The target is a Gcp-like domain-containing protein from Candidatus Saccharibacteria.

Target sequence: MIVLWNSAEMTVQLTLIDGDKRTDYEWVAERNLARDMLAYLRDRLAENEASFADISGIGVFRGPGSFTGLRIGLAVLNTIAHEQRIPIVGVTGDAWREECLARLQNGRNDEIVLPEYGAEARITKPRK

Starting nanobody, numbered sequentially along its chain: EVQLVESGGGLVQAGGSLRLSCVASGINIGKAIMAWYRQPPGNERDWVATILGDKTKYADSVKGRFTVSRDNAKNTLYLQMNSLEPEDTATYYCWDFLRDIWGQGTLVTVSS

Here is the predicted structure of the unmutated complex.
């Protein structure tokens, strides 16, 4: 099972690839992405008769996009990939799903995917 | 409450070495994704390094010269900086990737 994830904007895009079967999901997570992302992914995998143990590769759209959405999505997926020793790749561009699949098929593993916030991305300083 | 406090900055000659510390409270630094960023004078913050478990990733400009590490008993993140160049002059920040929490920074000045 390949997991393809994009949380760069308000609507999260999830695609599950199981051999030649593709299943697409959209989720308006709003402020609940950090709280709910892990359960959301677990539940969508279960709908496809899979668990986290069945993930063989992770592809992520790394930006540009929402600082918060990219950060949370990448933090969770980087941690899953690290703990379960799953290959992870991160890409930009409109054909990100196809590019992720091609890289995973070629045995690429980025190990840690970093966000691409764009030229005008902001980094919030601590206030307190 | 999570707090990060950087220290160890100062003035150093080109070719020298310096070790920065980031003491964390309110999180377990050994289980967190942590990063170092730097802000050169008059510029935006640039990514330096990230650590997750036993995996590290470095910006090309610092590979082979900088090493990130941590001491879980002291809940402290380190940045060992070797072969320093004037271009390394910046305020250095540690960052909690998941929680989006920054320290206040520590200034490093590398003179030629």
């Amino acid at each position: 099972m390949i997991v393809l994830w994009n949380s760069a904007e308000m609507t999260v895009q999830l695609t599950l690839i199981d051999g030649d079967k593709r299943t697409d999901y959209e989720w308006v997570a709003e402020r609940n992405l950090a709280r709910d992302m892990l359960a959301y992914l677990r539940d969508r995998l279960a709908e496809n008769e899979a668990s986290f143990a069945d993930i063989s590769g992770i592809g992520v759209f790394r930006g540009p996009g929402s600082f918060t959405g990219l950060r949370i999505g990448l933090a969770v997926l980087n941690t899953i990939a690290h703990e379960q020793r799953i290959p992870i790749v991160g890409v930009t561009g409109d054909a990100w799903r196809e590019e992720c699949l091609a890289r995973l098929q070629n045995g690429r593993n980025d190990e840690i995917v970093l966000p691409e916030y764009g030229a005008e991305a902001r980094i919030t300083k601590p206030r307190k | 409450e999570v707090q990060l406090v950087e220290s160890g900055g100062g003035l150093v000659q080109a070719g020298g070495s310096l070790r920065l510390s980031c003491v964390a409270s309110g999180i377990n630094i050994g289980k967190a994704i942590m990063a170092w960023y730097r802000q050169p004078p008059g510029n935006e913050r640039d990514w330096v390094a990230t650590i997750l478990g036993d995996k590290t990733k470095y910006a090309d400009s610092v590979k082979g010269r900088f090493t990130v590490s941590r001491d879980n008993a002291k809940n402290t993140l380190y940045l060992q900086m070797n072969s320093l160049e004037p271009e390394d002059t910046a305020t250095y920040y540690c960052w909690d990737f998941l929680r989006d929490i920054w320290g206040q920074g520590t200034l490093v000045t590398v003179s030629s």

All structures and binding outcomes here are computed predictions, with no affinity measurements behind them.

The first design makes Ile33→Pro + Leu52→Ile + Arg99→Lys in the nanobody. For this variant, the predicted strength of binding falls below that of the template, the best design so far, here the starting sequence. In the template, Ile33 of CDR1 rests on the target's Ala75, Leu52 of CDR2 lies against its Asn78, His82 and Ile112, and Arg99 of CDR3 grazes its Arg71. The variant cannot be placed reliably on the target, so its contacts are unknown. Proline's restricted backbone or isoleucine's branching could disturb the fit. The substitutions are dropped.

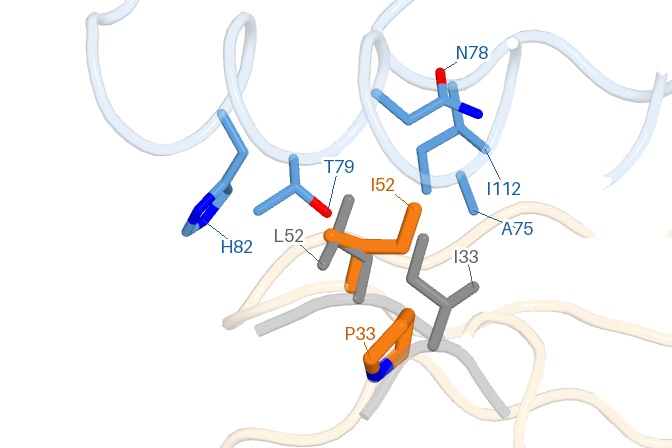
Leu52→Ile and Ile33→Pro near the target's Ala75, Asn78, His82 and Ile112, with old side chains gray, new ones orange and target residues blue. These views use one predicted model apiece and draw its polar contacts as dashes; the description keeps to bonds found in a majority of the models.

With Thr50→Leu + Leu52→Thr + Asp54→Ala, all in CDR2, the complex is predicted to be less tight than the template's. Thr50 originally meets the target's Ile112 and Leu114, while Asp54 only brushes its His82. No dependable pose emerges. Leucine may crowd position 50, and threonine offers less nonpolar surface at 52. The template stays.

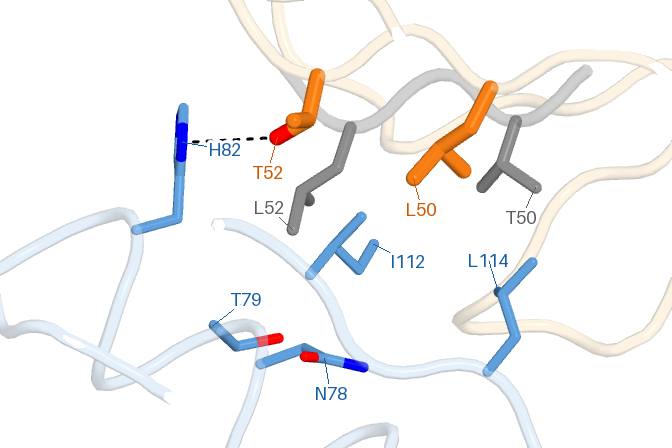
Leu52→Thr and Thr50→Leu beside the target's Asn78, His82, Ile112 and Leu114.

Following Lys31→Leu + Leu98→Arg, predicted affinity decreases relative to the template. Lys31 of CDR1 has no lasting contact, but Leu98 of CDR3 leans on the target's Ala75 and hydrogen-bonds through its backbone to the target's Arg71. An arginine here would bring like charges together, a plausible cost, although the variant's placement is too uncertain to show it. Neither substitution is kept.

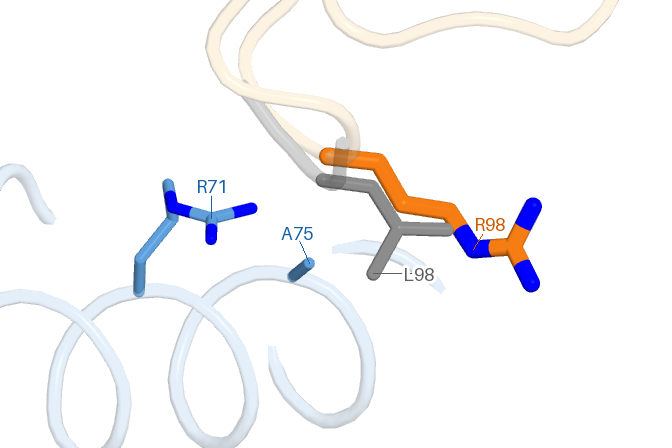
Leu98→Arg next to the target's Arg71 and Ala75.

For the Ile33→Arg + Asp54→Gln + Asp100→Glu variant, the computed strength of binding shrinks. Asp100 of CDR3 sits against the target's Phe67 and Arg71, and glutamate keeps its charge with a longer reach. Arginine at 33 puts a large charged group where isoleucine meets the target's nonpolar Ala75. With no trustworthy pose, the cause is unresolved, and the template is retained.

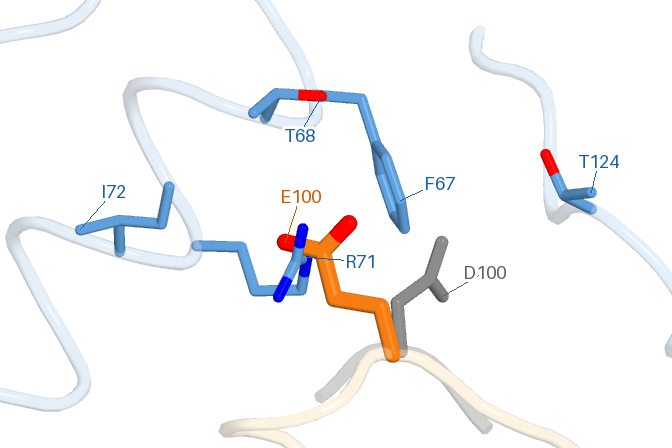
Asp100→Glu near the target's Phe67 and Arg71, with the variant laid onto the template's pose.

The Leu52→Ser + Asp54→Thr variant is expected to hold the target less tightly than the template does, and is set aside. Its binding geometry is undetermined. Serine is probably too short and polar to replace leucine across the target's Asn78, His82 and Ile112, though the loss of charge at 54 may also matter.

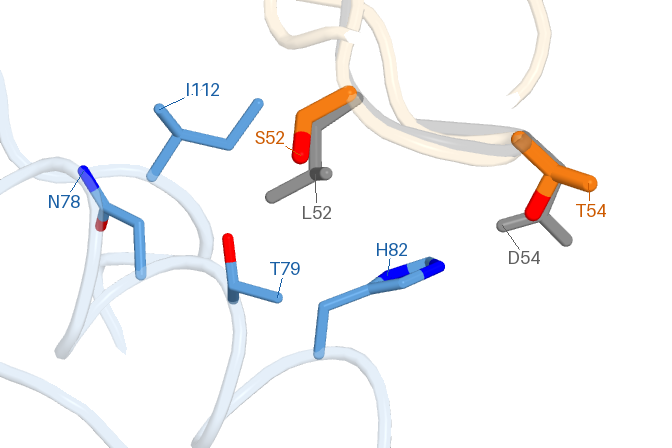
Leu52→Ser and Asp54→Thr by the target's Asn78, His82 and Ile112, superimposed on the template's pose.

Modelled affinity after Thr50→Met + Gly53→Ser + Phe97→Ile is lower than the template's. Phe97 of CDR3 spans the target's Arg71, Leu74, Ala75 and Pro115, while Gly53 of CDR2 skims its His82. The variant finds no convincing pose. Isoleucine trades a flat ring for bulk close to the backbone, and the other substitutions both enlarge small residues, so any of them could spoil the fit. None is carried forward.

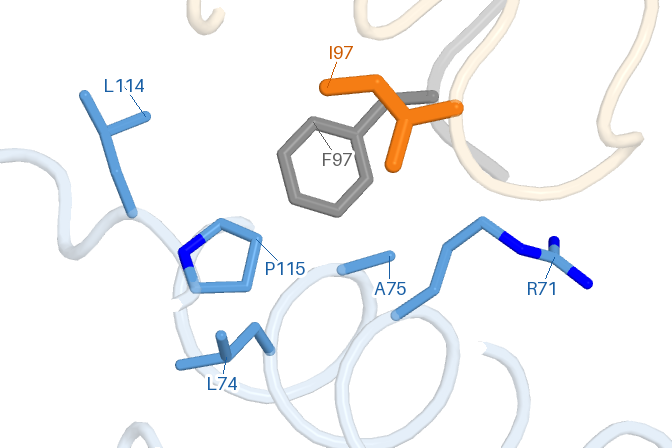
Phe97→Ile among the target's Arg71, Leu74, Ala75 and Pro115, overlaid on the template's pose.

For Leu52→Pro + Phe97→Ile, the predicted strength of binding drops, and the template stands. These substitutions alter nonpolar contacts in both CDR2 and CDR3, and no reliable arrangement results. Isoleucine at 97 has now appeared twice in unfavorable designs, but its partner here, a proline that may distort CDR2, could explain the loss equally well.

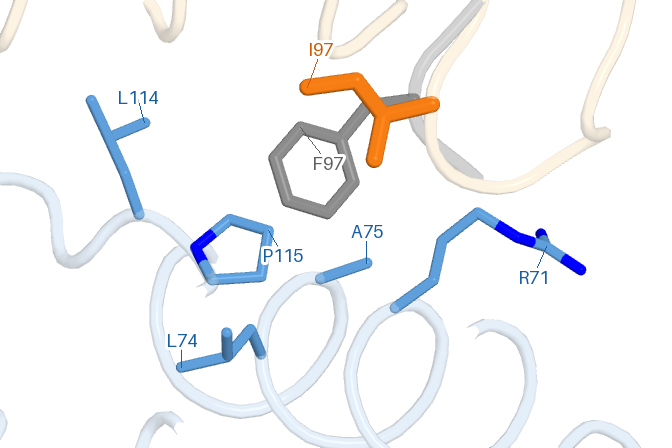
Phe97→Ile facing the target's Arg71, Leu74, Ala75 and Pro115, with the variant placed in the template's pose.

The complex formed by the Thr50→Trp + Asp100→Gln variant is computed to be weaker than the template's. Its pose is uncertain. Tryptophan, like leucine and methionine before it, may need more room than the target's Ile112 and Leu114 leave, while glutamine removes a negative charge beside the target's Arg71. Both substitutions are discarded.

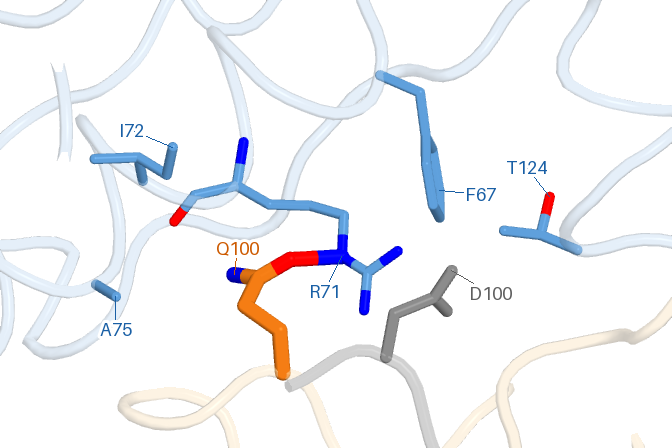
Asp100→Gln close to the target's Phe67 and Arg71.

Following Leu52→Phe + Gly53→Ile + Asp100→Ser, expected affinity declines against the template, which remains in place. The first two substitutions add bulk near the target's His82, and the third shortens and neutralizes the side chain beside its Phe67 and Arg71. No credible pose is available to distinguish crowding from lost contact.

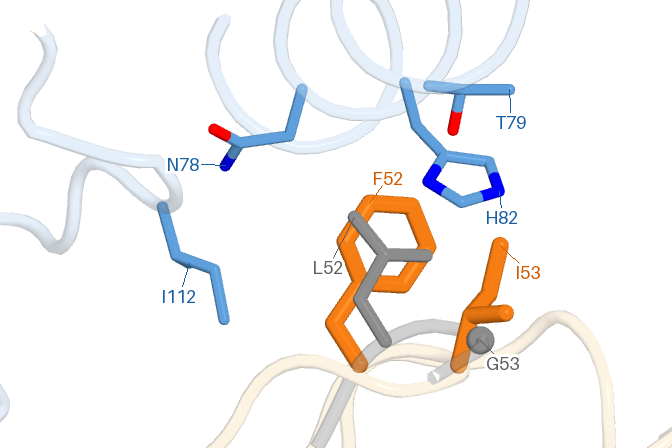
Leu52→Phe and Gly53→Ile near the target's Asn78, His82 and Ile112.

For the Asp54→Asn + Phe97→Ser + Leu98→Phe variant, modelled binding weakens. Serine gives up the nonpolar surface that Phe97 lays on the target's Leu74, Ala75 and Pro115, and a rigid ring at 98 may fit poorly against its Ala75. Both explanations are inferences, since the variant cannot be positioned with confidence. The template is unchanged.

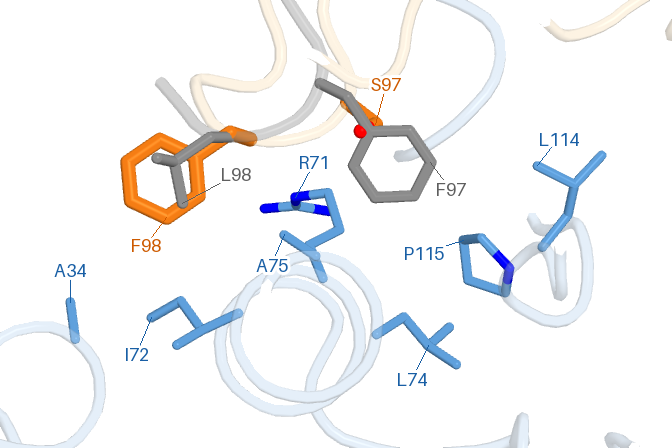
Phe97→Ser and Leu98→Phe opposite the target's Arg71, Leu74, Ala75 and Pro115.

The Lys55→Phe + Lys57→Val variant is predicted to bind less tightly than the template. In CDR2, Lys55 lightly touches the target's His82, Glu111 and Ile112, while Lys57 lies along Ile112 and hydrogen-bonds to the target backbone at Asp110 and Ile112. Valine's side chain cannot make such bonds, and the pair removes positive charge beside an acidic loop. No firm pose is found, and neither substitution is adopted.

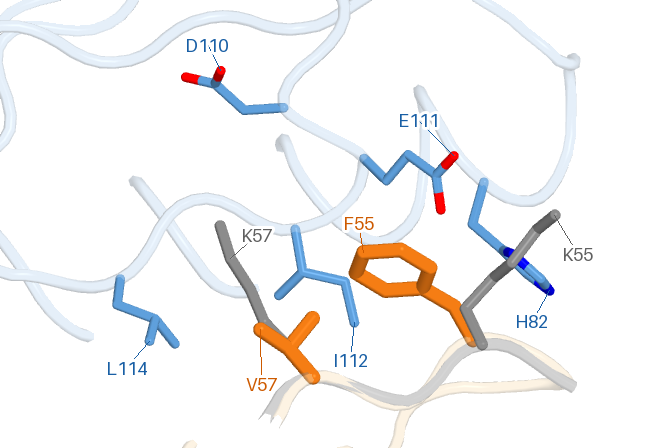
Lys55→Phe and Lys57→Val along the target's His82, Asp110, Glu111 and Ile112, mapped onto the template's pose.

After Ala32→Ile + Lys55→Leu, predicted affinity is roughly maintained. Position 32 of CDR1 makes no persistent contact before or after. Leu55 settles against the target's His82, Glu111 and Ile112, which lysine only grazed. Elsewhere, the binder's Leu98 gains contact with the target's Ile72, while its Asp100 loses the target's Phe67. These changes may offset one another, and a charge at 55 appears dispensable at this stage. With no clear gain, the template stays.

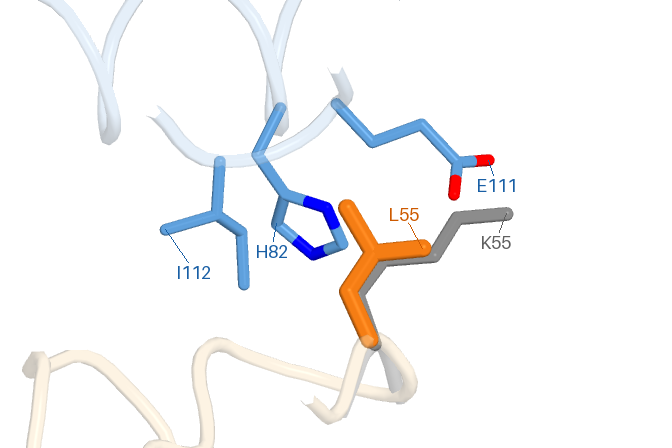
Lys55→Leu against the target's His82, Glu111 and Ile112.

For the Thr50→Val + Phe97→Leu variant, the predicted strength of binding grows. Valine resembles threonine in shape and keeps the contacts with the target's Ile112 and Leu114, but presents a methyl in place of a hydroxyl, which should suit these nonpolar neighbors. Leu97 stays on the target's Arg71 and Ala75, gives up Leu74 and Pro115, and gains a backbone hydrogen bond to Arg71. The binder's Trp95 now reaches the target's Pro115. The smaller residue may let CDR3 settle differently, though the credit cannot be divided between the substitutions. This design becomes the template.

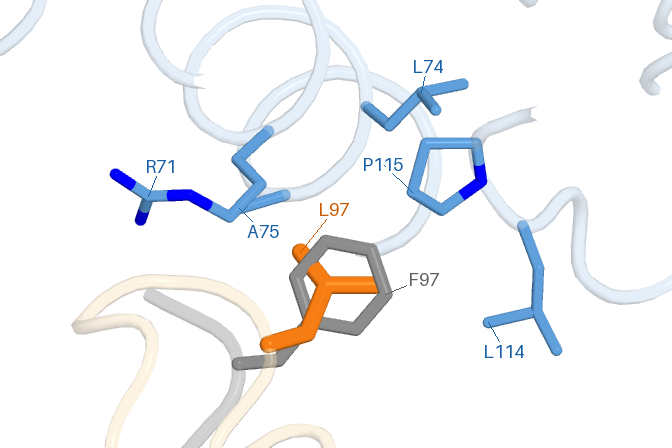
Phe97→Leu beside the target's Arg71, Leu74, Ala75 and Pro115.

With Ile33→Thr + Val50→Ala, the complex is predicted to be tighter than the new template's. Ile33, by now resting on the target's Ala75 and Asn78, gives way to a threonine that only brushes Asn78, Ile112 and Leu114. Ala50 keeps the target's Ile112 but loses Leu114, while the binder's Leu97 gains the target's Leu74. Both substituted positions make less contact, so their contacts do not explain the gain. Trimming them may allow neighboring residues to seat better. Both are carried into the template.

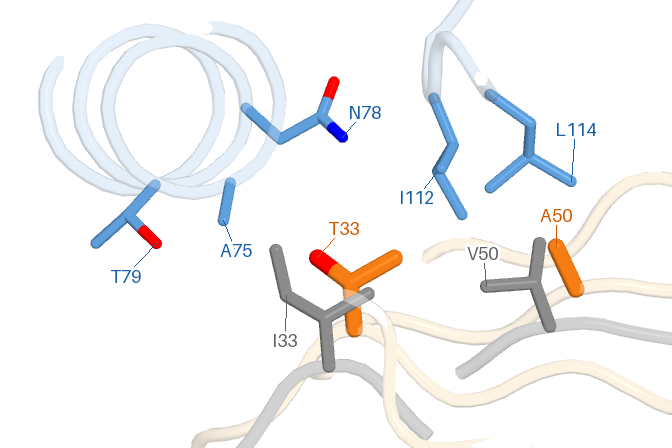
Ile33→Thr and Val50→Ala near the target's Ala75, Asn78, Ile112 and Leu114.

Following Lys55→Arg + Leu98→Met + Arg99→Gly, computed affinity increases over the template. Lys55 in that template lies against the target's Glu111 and Ile112 and forms a salt bridge with Glu111. Arginine preserves these interactions, adds contact with the target's Ala81 and His82, and hydrogen-bonds to the backbone of Ala81, Ile86 and Glu111. Its broad guanidinium group can donate in several directions, which suits a site where a helix ends and loops expose their backbone. The binder's neighboring Asp54 also gains hydrogen bonds to the target's His82.

In CDR3, Met98 keeps the backbone bond to the target's Arg71 and extends its packing from Ala75 to Ile72. Gly99 grazes that arginine just as Arg99 did, but without a like charge. The network around Arg55 is the most visible change, although no design isolates it. All three substitutions enter the template.

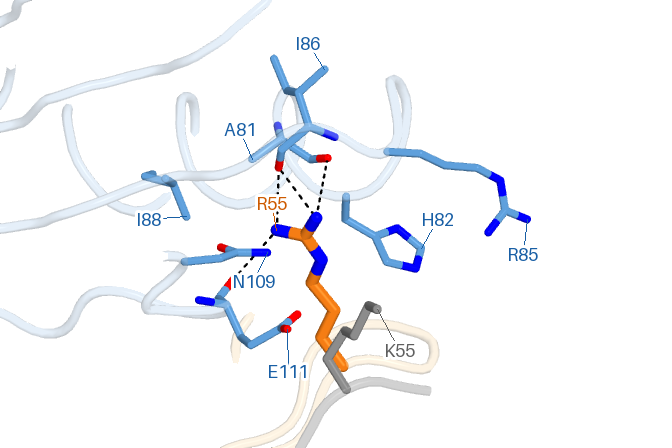
Lys55→Arg amid the target's Ala81, His82, Ile86 and Glu111.

For the Gly53→Leu + Asp100→Tyr variant, the predicted strength of binding shrinks sharply, and no reliable pose remains. Leucine adds bulk next to the binder's hydrogen-bonding Asp54, and tyrosine replaces a small acid with a large ring beside the target's Phe67 and Arg71. Every replacement tried at either position belongs to a design predicted to be weaker, suggesting a need for glycine's compactness or flexibility, aspartate's particular size and charge, or both. The template is kept.

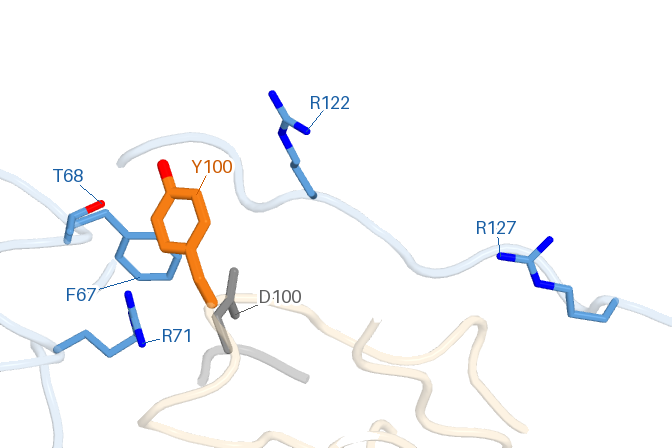
Gly53→Leu's companion substitution, Asp100→Tyr, near the target's Phe67 and Arg71.

The Asp54→Asn + Lys57→Met + Ile101→Met variant is expected to bind far less tightly than the template. Asn54 loses the hydrogen bonds to the target's His82 and barely reaches it. Met57 lies on the target's Ile112 and Leu114 but forfeits lysine's hydrogen bond to the Ile112 backbone. Position 101 of CDR3 goes from no stable contact to a glancing one with the target's Pro126. Added nonpolar contact apparently fails to compensate for the lost polar anchors in CDR2, and the design is not adopted.

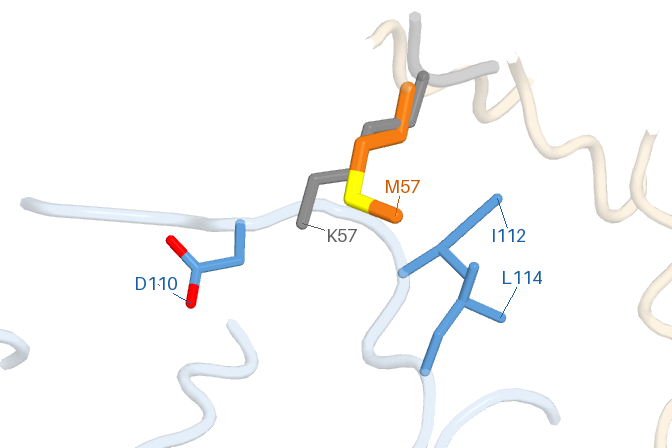
Lys57→Met beside the target's Asp110, Ile112 and Leu114.

The best design overall therefore carries Ile33→Thr + Thr50→Ala + Lys55→Arg + Phe97→Leu + Leu98→Met + Arg99→Gly relative to the start. It is predicted to bind far better than the starting nanobody, with a confidently modelled interface.

Final sequence: EVQLVESGGGLVQAGGSLRLSCVASGINIGKATMAWYRQPPGNERDWVAAILGDRTKYADSVKGRFTVSRDNAKNTLYLQMNSLEPEDTATYYCWDLMGDIWGQGTLVTVSS

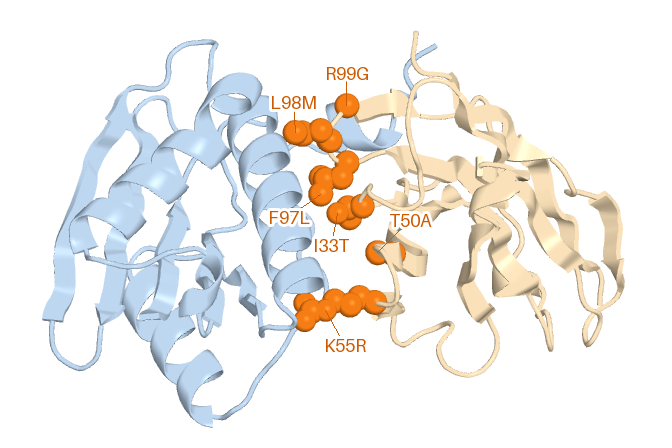
The whole final complex, with the target pale blue, the binder pale orange and side chains that differ from the start shown as orange spheres.

Against this target, the predictions favor polar anchoring by CDR2 combined with nonpolar packing by CDR3. In CDR2, they favor Arg55 for the target's Glu111 and the backbone around it, Asp54 for its His82, and Lys57 for the backbone of its Ile112, with Leu52 covering Asn78, His82 and Ile112. In CDR3, the medium-sized, flexible Leu97 and Met98 cover the target helix from Arg71 to Ala75, Asp100 meets the target's Phe67 and Arg71, and Trp95 meets its Pro115 and Tyr117. The binder's framework contributes through Trp47 on the target's Leu114 and Arg45 on its Ile123 and Pro126, although neither was varied.

The predictions also favor small residues at binder positions 33, 50, 53 and 99. They argue against bulk at 50 and 53, isoleucine or serine at 97, arginine or phenylalanine at 98, and replacement of Leu52, Asp54, Lys57 or Asp100. Because every substitution was made alongside others, these preferences are better supported as a combination than one position at a time.